Researcher: The target is LptA, a lipopolysaccharide export protein from Alcaligenaceae: MTTPDSARLGHKPKLSLSLLRGALALCLSTASLALLPTAPALAQAAASAAAEPDTSVLSDTLTYDDIAKQTIYKGNIILTRGAMTLMADQLAIEQDAEGFQHGTATVTERARVTIRQEDPAKFELMVAEGVRAIYNGKTEEVELIGKAVVNRYVCGKLQDSVQGQRIIYRQKDGTYQAFGGSDSATRDGRVRSVARPRANADAALAECQRKSSPRK

The starting design is a 72-residue minibinder: GMTYEELEAEFMRLYREHRAKYGDENLDFFFDMMARIQELKANGGDTSEALEKFRAEMLERYRALLERLEAQ

Co-folded model of the target and the binder:
């Protein structure tokens, strides 16, 4: 007894069934409610607009070099930007001609530049280590150079690991590339990669979701 | 009451002292604490009471970490 008003979805030319005419059940009963596009799109746009975090740097000393157009931070460096935190011994930041920030982080002997990127909604943690890290603020990429390691954890459990001489980590899409060489984290100079079955990550995720449930 | 800058300074003191004695061991503690400190400020939750409560938690957790390190 539904009215045939929903048949107005003329966006779909159904007459490709011109060979057949089973249209008597006048389409009547369409759940035209399936087309509510506005609210989700607005929520998506708002989320995008709020995505640019501040960058904060803590250090023992800061020196601005006006000739080189550089800021050099030294000692016990902690940089934060959104869900990313970097620890190092020296950080040099400069702005390119387009206004994007670029950074180079280094360590003294026997230390490592360490970077962590959290995604709490997915219970994910990425941990990256290297002798030097180079941040490109235009592309939002971090390049790790020397003894480079990137690990991904779900609910505290290691799911993926990549080791190499150079690893490029892309914050925008969570992908990475790795290259071997004589300063690889592996003894044989190769890239080594371990990826566990998806079921392991799913089980770890389910464990954390159970622990954080407000159902109690 | 306590300010955000005072909490940050105490965090930095712990971090600096830890690195001097233990190097890069157990840096995950400091990563976790920094993330939570940033979250306090970002959410407008950096009241003196919240800062003091977090400071106490941070020091207690660091004491537990030290006990574990010294038992090795």
């Amino acid at each position: 007894m539904t009215t045939p008003d929903s048949a107005r979805l003329g966006h779909k030319p159904k007459l490709s069934l011109s060979l057949l005419r089973g249209a008597l059940a006048l389409c009547l009963s369409t759940a035209s409610l399936a087309l509510l596009p506005t609210a989700p799109a607005l929520a998506q746009a708002a989320a995008s607009a709020a995505a640019e975090p501040d960058t904060s740097v803590l250090s023992d000393t800061l020196t601005y070099d006006d000739i080189a157009k550089q800021t050099i931070y030294k000692g016990n460096i902690i940089l934060t930007r959104g869900a990313m935190t970097l620890m190092a011994d020296q950080l040099a930041i400069e702005q390119d001609a387009e206004g994007f920030q670029h950074g180079t982080a280094t360590v003294t002997e026997r230390a490592r530049v360490t970077i962590r990127q959290e995604d709490p909604a997915k219970f994910e943690l990425m941990v990256a280590e290297g002798v030097r890290a180079i941040y490109n603020g235009k592309t939002e990429e971090v390049e790790l150079i020397g003894k480079a390691v990137v690990n991904r954890y779900v609910c505290g459990k290691l799911q993926d690991s990549v080791q190499g001489q150079r690893i490029i980590y892309r914050q925008k899409d969570g992908t990475y590339q790795a290259f071997g060489g004589s300063d690889s984290a592996t003894r044989d100079g190769r890239v080594r990669s371990v990826a566990r079955p998806r079921a392991n990550a799913d089980a770890a995720l389910a464990e954390c979701q159970r622990k954080s449930s407000p159902r109690k | 009451g306590m300010t955000y800058e005072e909490l940050e300074a105490e965090f930095m003191r712990l971090y600096r002292e830890h690195r001097a004695k233990y190097g890069d061991e157990n840096l995950d503690f400091f990563f976790d604490m920094m993330a939570r400190i940033q979250e306090l400020k970002a959410n407008g939750g950096d009241t003196s009471e919240a800062l003091e409560k977090f400071r106490a938690e941070m020091l207690e957790r660091y004491r537990a970490l030290l006990e574990r390190l010294e038992a090795q």

Where does it sit?

Modeller: Two binder helices lie against the target's strands, covering its hydrophobic L58, I78 and M87. Around these are the target's polar N76, T80 and T85 and charged D60, D89 and R116. Every structure and outcome here is predicted rather than measured.

Researcher: Does the binder bind better with M2F, E8Q, G23P and G45Q?

Modeller: No, it is predicted to bind far worse, and in a different pose. Binder position 8, in the first helix, leaves target L58 for R116. In the binder's loops, P23 gains contact with target R110, Q45 grazes target K211, and position 2 still has no steady partner. No single substitution can be blamed.

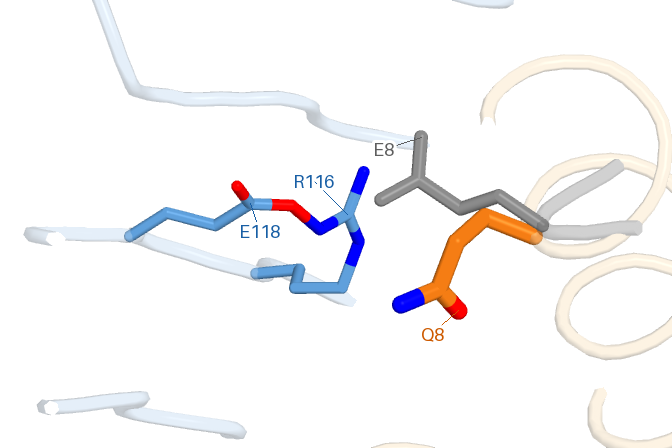
E8Q near target R116 and E118, with the old binder laid onto the new pose, the old side chain gray, the new one orange and target residues blue. In every panel, a dashed line is a polar contact in that particular model; the description keeps to bonds found in a majority of the models.

Researcher: Could Y15V, R16Y, D24V and F30R cost the binder some grip?

Modeller: Yes, the predicted grip loosens greatly, and no reliable pose emerges. In the incumbent, our best design so far, Y15 rests on target N76, I78 and M87, R16 pairs with target D60, D24 hydrogen-bonds to the backbone of target R112, and F30 brushes target M87. Disturbing all that together is probably too much.

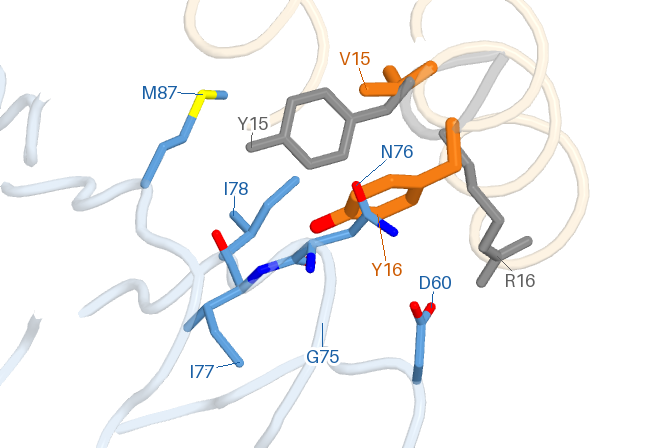
R16Y and Y15V laid onto the earlier pose, near target D60, N76, I78 and M87.

Researcher: Can I order F31T without worrying about losing binding?

Modeller: No, binding is expected to drop sharply. F31, in the binder's second helix, lies across target T85, M87, T114 and R116. Threonine adds a hydrogen bond to R116 but loses T114, and binder M34 slips off target T80. The new bond apparently cannot replace the ring's broad coverage.

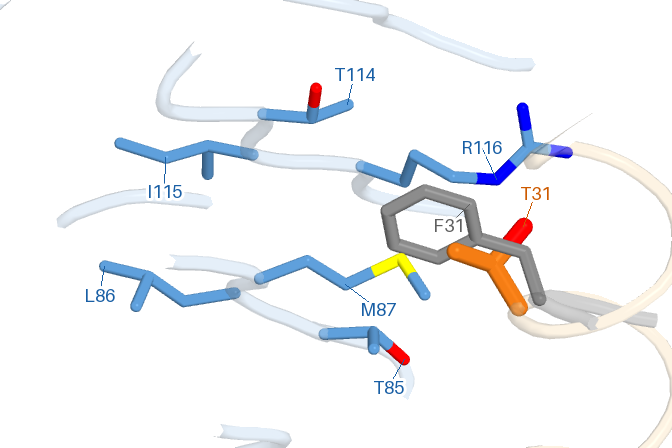
F31T beside target T85, M87, T114 and R116.

Researcher: Is binding better with F31Y?

Modeller: No, it is predicted to be worse, though less severely than with threonine. Tyrosine keeps the ring's contacts and adds hydrogen bonds to target T114, including its backbone. The contacts alone don't explain the decline; perhaps stripping water from the hydroxyl costs more than those bonds repay.

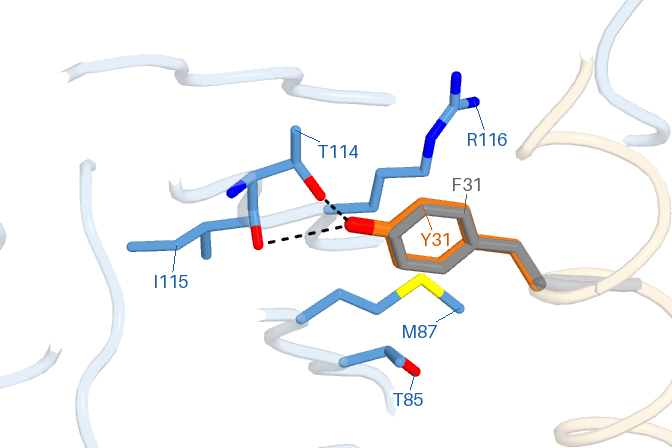
F31Y beside target M87, T114 and R116, with the old binder laid onto the new pose.

Researcher: Could R16N loosen the grip?

Modeller: Yes, the modelled grip is much weaker. R16, in the binder's first helix, forms a salt bridge with target D60 and leans on target N76. With asparagine, which is shorter and neutral, the pose becomes uncertain, suggesting that reach and positive charge matter here.

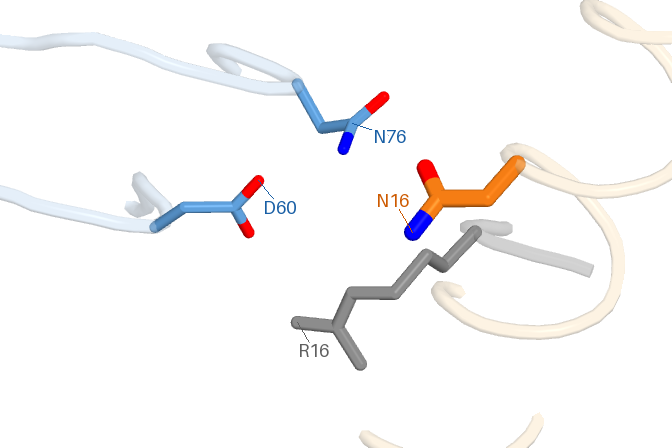
R16N with target D60 and N76.

Researcher: Can I order M34N without risking binding?

Modeller: Yes, binding is predicted to improve. M34, in the binder's second helix, rests against target I78 and T80, whereas asparagine hydrogen-bonds to T80. A small amide seems a better partner for that threonine's hydroxyl than a greasy chain. This design becomes the incumbent, so N34 carries forward.

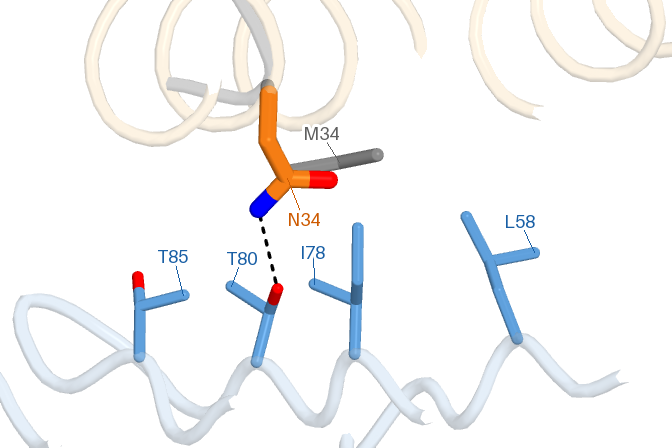
M34N near target I78 and T80, with the old binder laid onto the new pose.

Researcher: Does E8K make it bind better?

Modeller: No, computed binding is far worse. Binder E8 sits against target L58, while lysine finds no lasting contact. Losing that packing may matter, but the glutamate has no salt bridge to the target, so the contacts leave the role of charge unexplained.

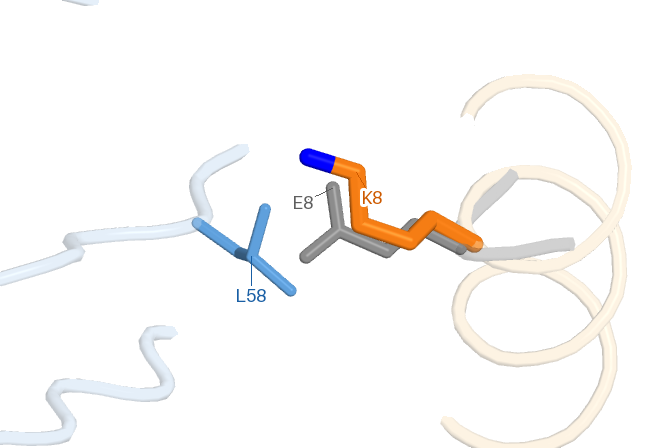
E8K beside target L58.

Researcher: Might R19L cost some grip?

Modeller: Yes, a great deal, according to the prediction. R19, in the binder's first helix, hydrogen-bonds to target N76 and forms a salt bridge with target D89. Leucine can do neither, and the design has no dependable pose. This acidic spot appears to need a positive partner too.

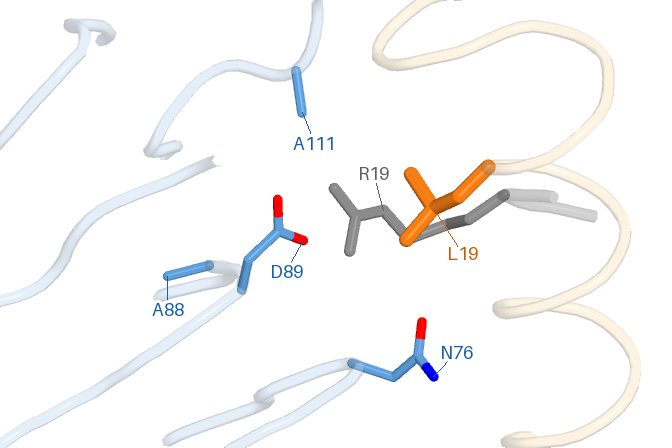
R19L near target N76 and D89.

Researcher: Is F11W safe to order, as far as binding goes?

Modeller: No, expect a steep drop. F11, in the binder's first helix, contacts target I78. Tryptophan also reaches target M87, and binder M12 gains target S59, but binder Y15 loses I78. The larger ring may crowd its neighbour off the hydrophobic patch.

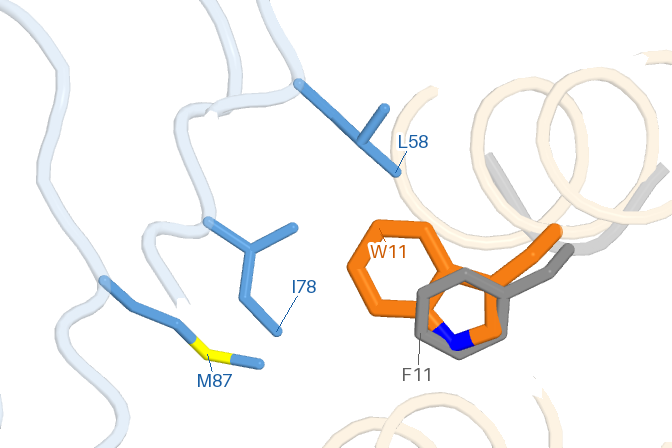
F11W with target L58, I78 and M87.

Researcher: Does the binder do better with E8P, F11G, R16Q and N34V?

Modeller: No, predicted binding is far worse, with no trustworthy pose. Glutamine lacks the charge that pairs with target D60, and valine's side chain cannot hydrogen-bond to target T80. Proline and glycine may also destabilize the first helix where it meets target L58 and I78. Their separate effects are unknown.

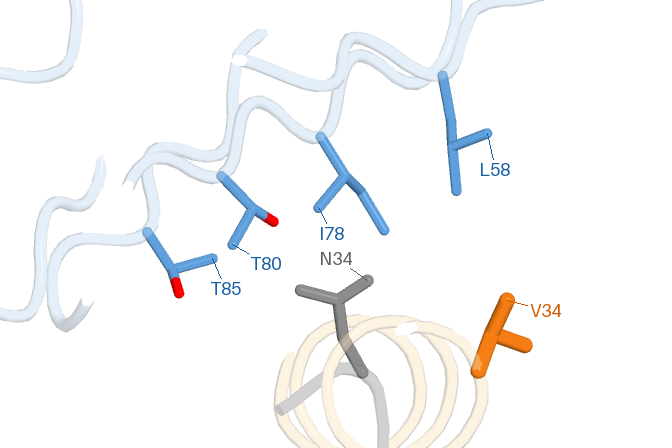
N34V laid onto the earlier pose, near target I78 and T80.

Researcher: Could E8Q, M12L, D24Y and N34Y weaken its hold?

Modeller: Yes, the modelled hold weakens drastically, and the binder's placement is unresolved. All four replace interface residues: the incumbent's E8 meets target L58, its M12 covers target L58, N76 and I78, its D24 engages target A111 and R112, and its N34 bonds to target T80. The bulky tyrosines may fit poorly, but this design cannot single them out.

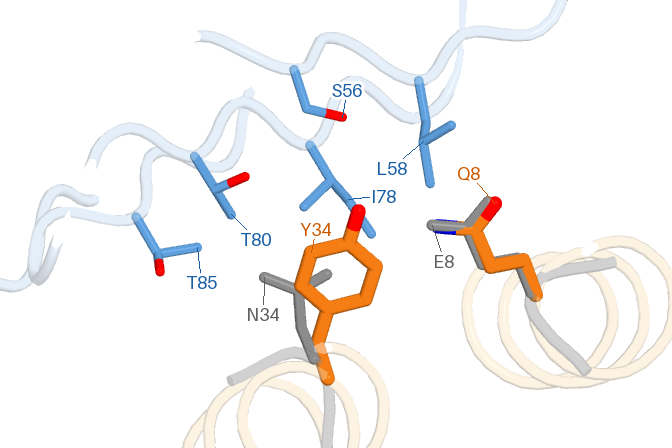
N34Y and E8Q near target L58, I78 and T80.

Researcher: Can I order F11L, Y15F, G23P and E25A without fear of losing binding?

Modeller: Yes, binding is expected to improve. Binder F15 keeps the tyrosine's contacts with target N76, I78 and M87, while the smaller L11 only skims I78. In the binder's loop, P23 meets target R110, where glycine had no steady contact, and position 25 stays unengaged.

Binder D24 also settles against R110 and loses its backbone bond to target R112, and binder F30 closes onto target M87. Proline may help by stiffening the loop, but G23P also appears in the design that changes pose and fares far worse, so the credit belongs to the set. All four join N34 in the new incumbent.

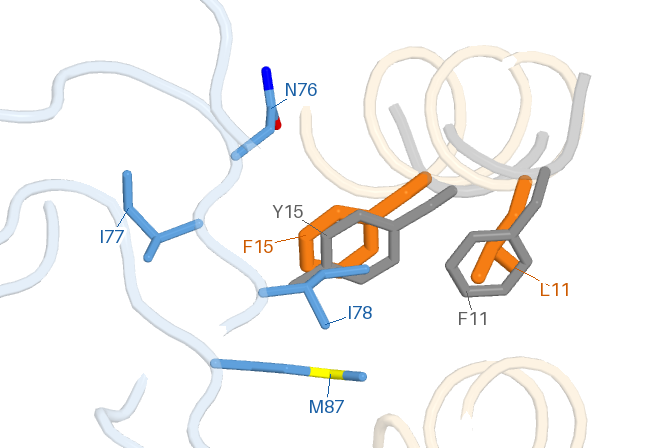
Y15F and F11L beside target N76, I78 and M87.

Researcher: Does A20K improve binding?

Modeller: No, it is predicted to stay about the same. Neither alanine nor lysine at this first-helix position makes steady contact with the target, so the added charge seems to have no partner. The incumbent keeps A20.

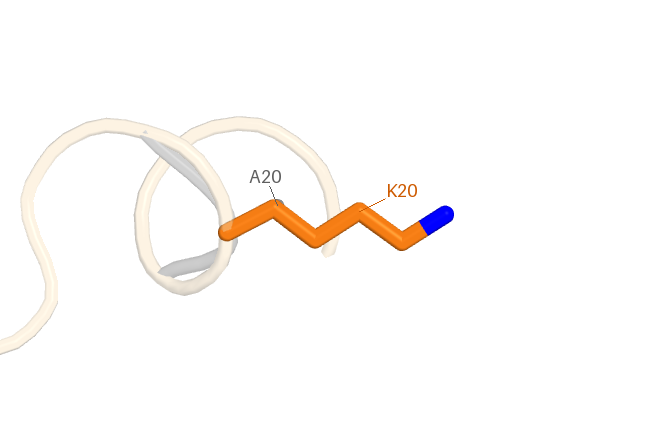
A20K, with the old binder laid onto the new pose and no target residue close enough to draw.

Researcher: Could N34G cost it some grip?

Modeller: Yes, the computed grip loosens sharply. The incumbent's N34 touches target I78 and hydrogen-bonds to target T80, whereas glycine hardly reaches T80. Binder D24 loses its packing against target R110, and binder D32 its salt bridge with target R116. Gains between binder L11 and target I78, and binder R19 and target N76, apparently don't compensate. Glycine may also loosen the second helix.

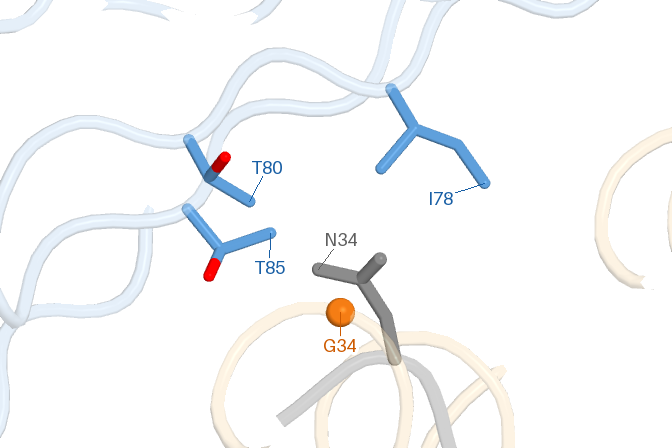
N34G with target I78, T80 and T85.

Researcher: Can I order E6D and keep the binding?

Modeller: Yes, binding is predicted to hold steady. Binder position 6, in the first helix, has no persistent target contact before or after, and the substitution keeps its negative charge. With no clear gain, the incumbent retains E6.

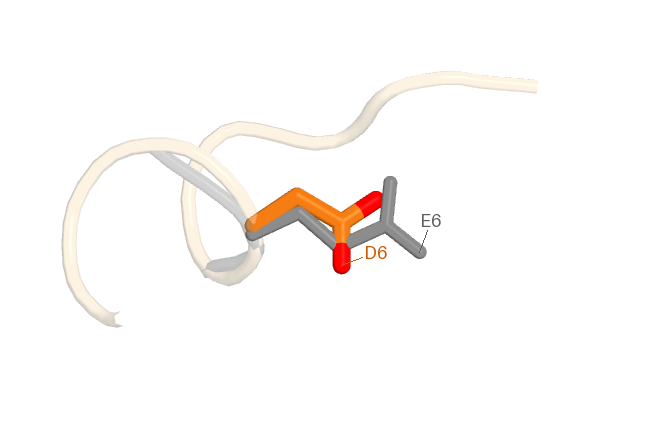
E6D, with the old binder laid onto the new pose and no target residue near enough to show.

Researcher: Which design is best overall?

Modeller: The one carrying F11L, Y15F, G23P, E25A and M34N, which has a confidently modelled interface and is predicted to bind far better than the start: GMTYEELEAELMRLFREHRAKYPDANLDFFFDMNARIQELKANGGDTSEALEKFRAEMLERYRALLERLEAQ

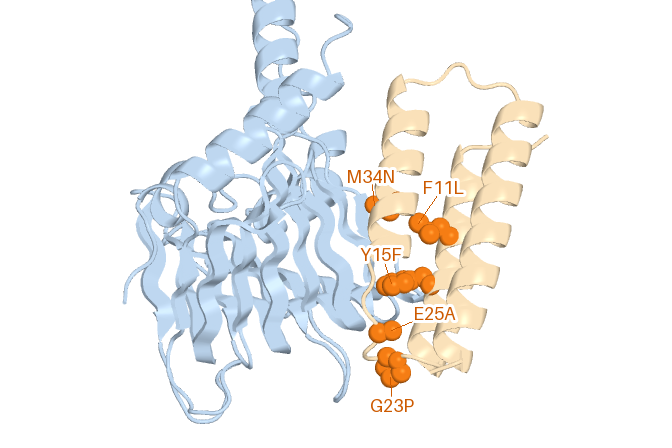
The final complex, with the target pale blue, the binder pale orange and side chains that differ from the start as orange spheres.

Researcher: So what does this target want from a binder?

Modeller: The predictions favor a hydrophobic centre with matched polar partners around it. Binder M12, F15, L27, F30 and F31 cover the target's L58, I78 and M87, with phenylalanine preferred over threonine or tyrosine at 31. They favor binder arginines at 16 and 19 facing target D60 and D89, asparagine at 34 bonding to target T80, and glutamate at 8 against target L58. In the best design, binder P23 and D24 also engage target R110, and binder D32 pairs with target R116, though none of these is tested alone.

They disfavor removing either arginine, and likewise lysine at binder position 8, tryptophan at 11 and glycine at 34. An added hydrogen bond is no guarantee of stronger predicted binding: it accompanies a gain at 34, but a loss with both substitutions at 31.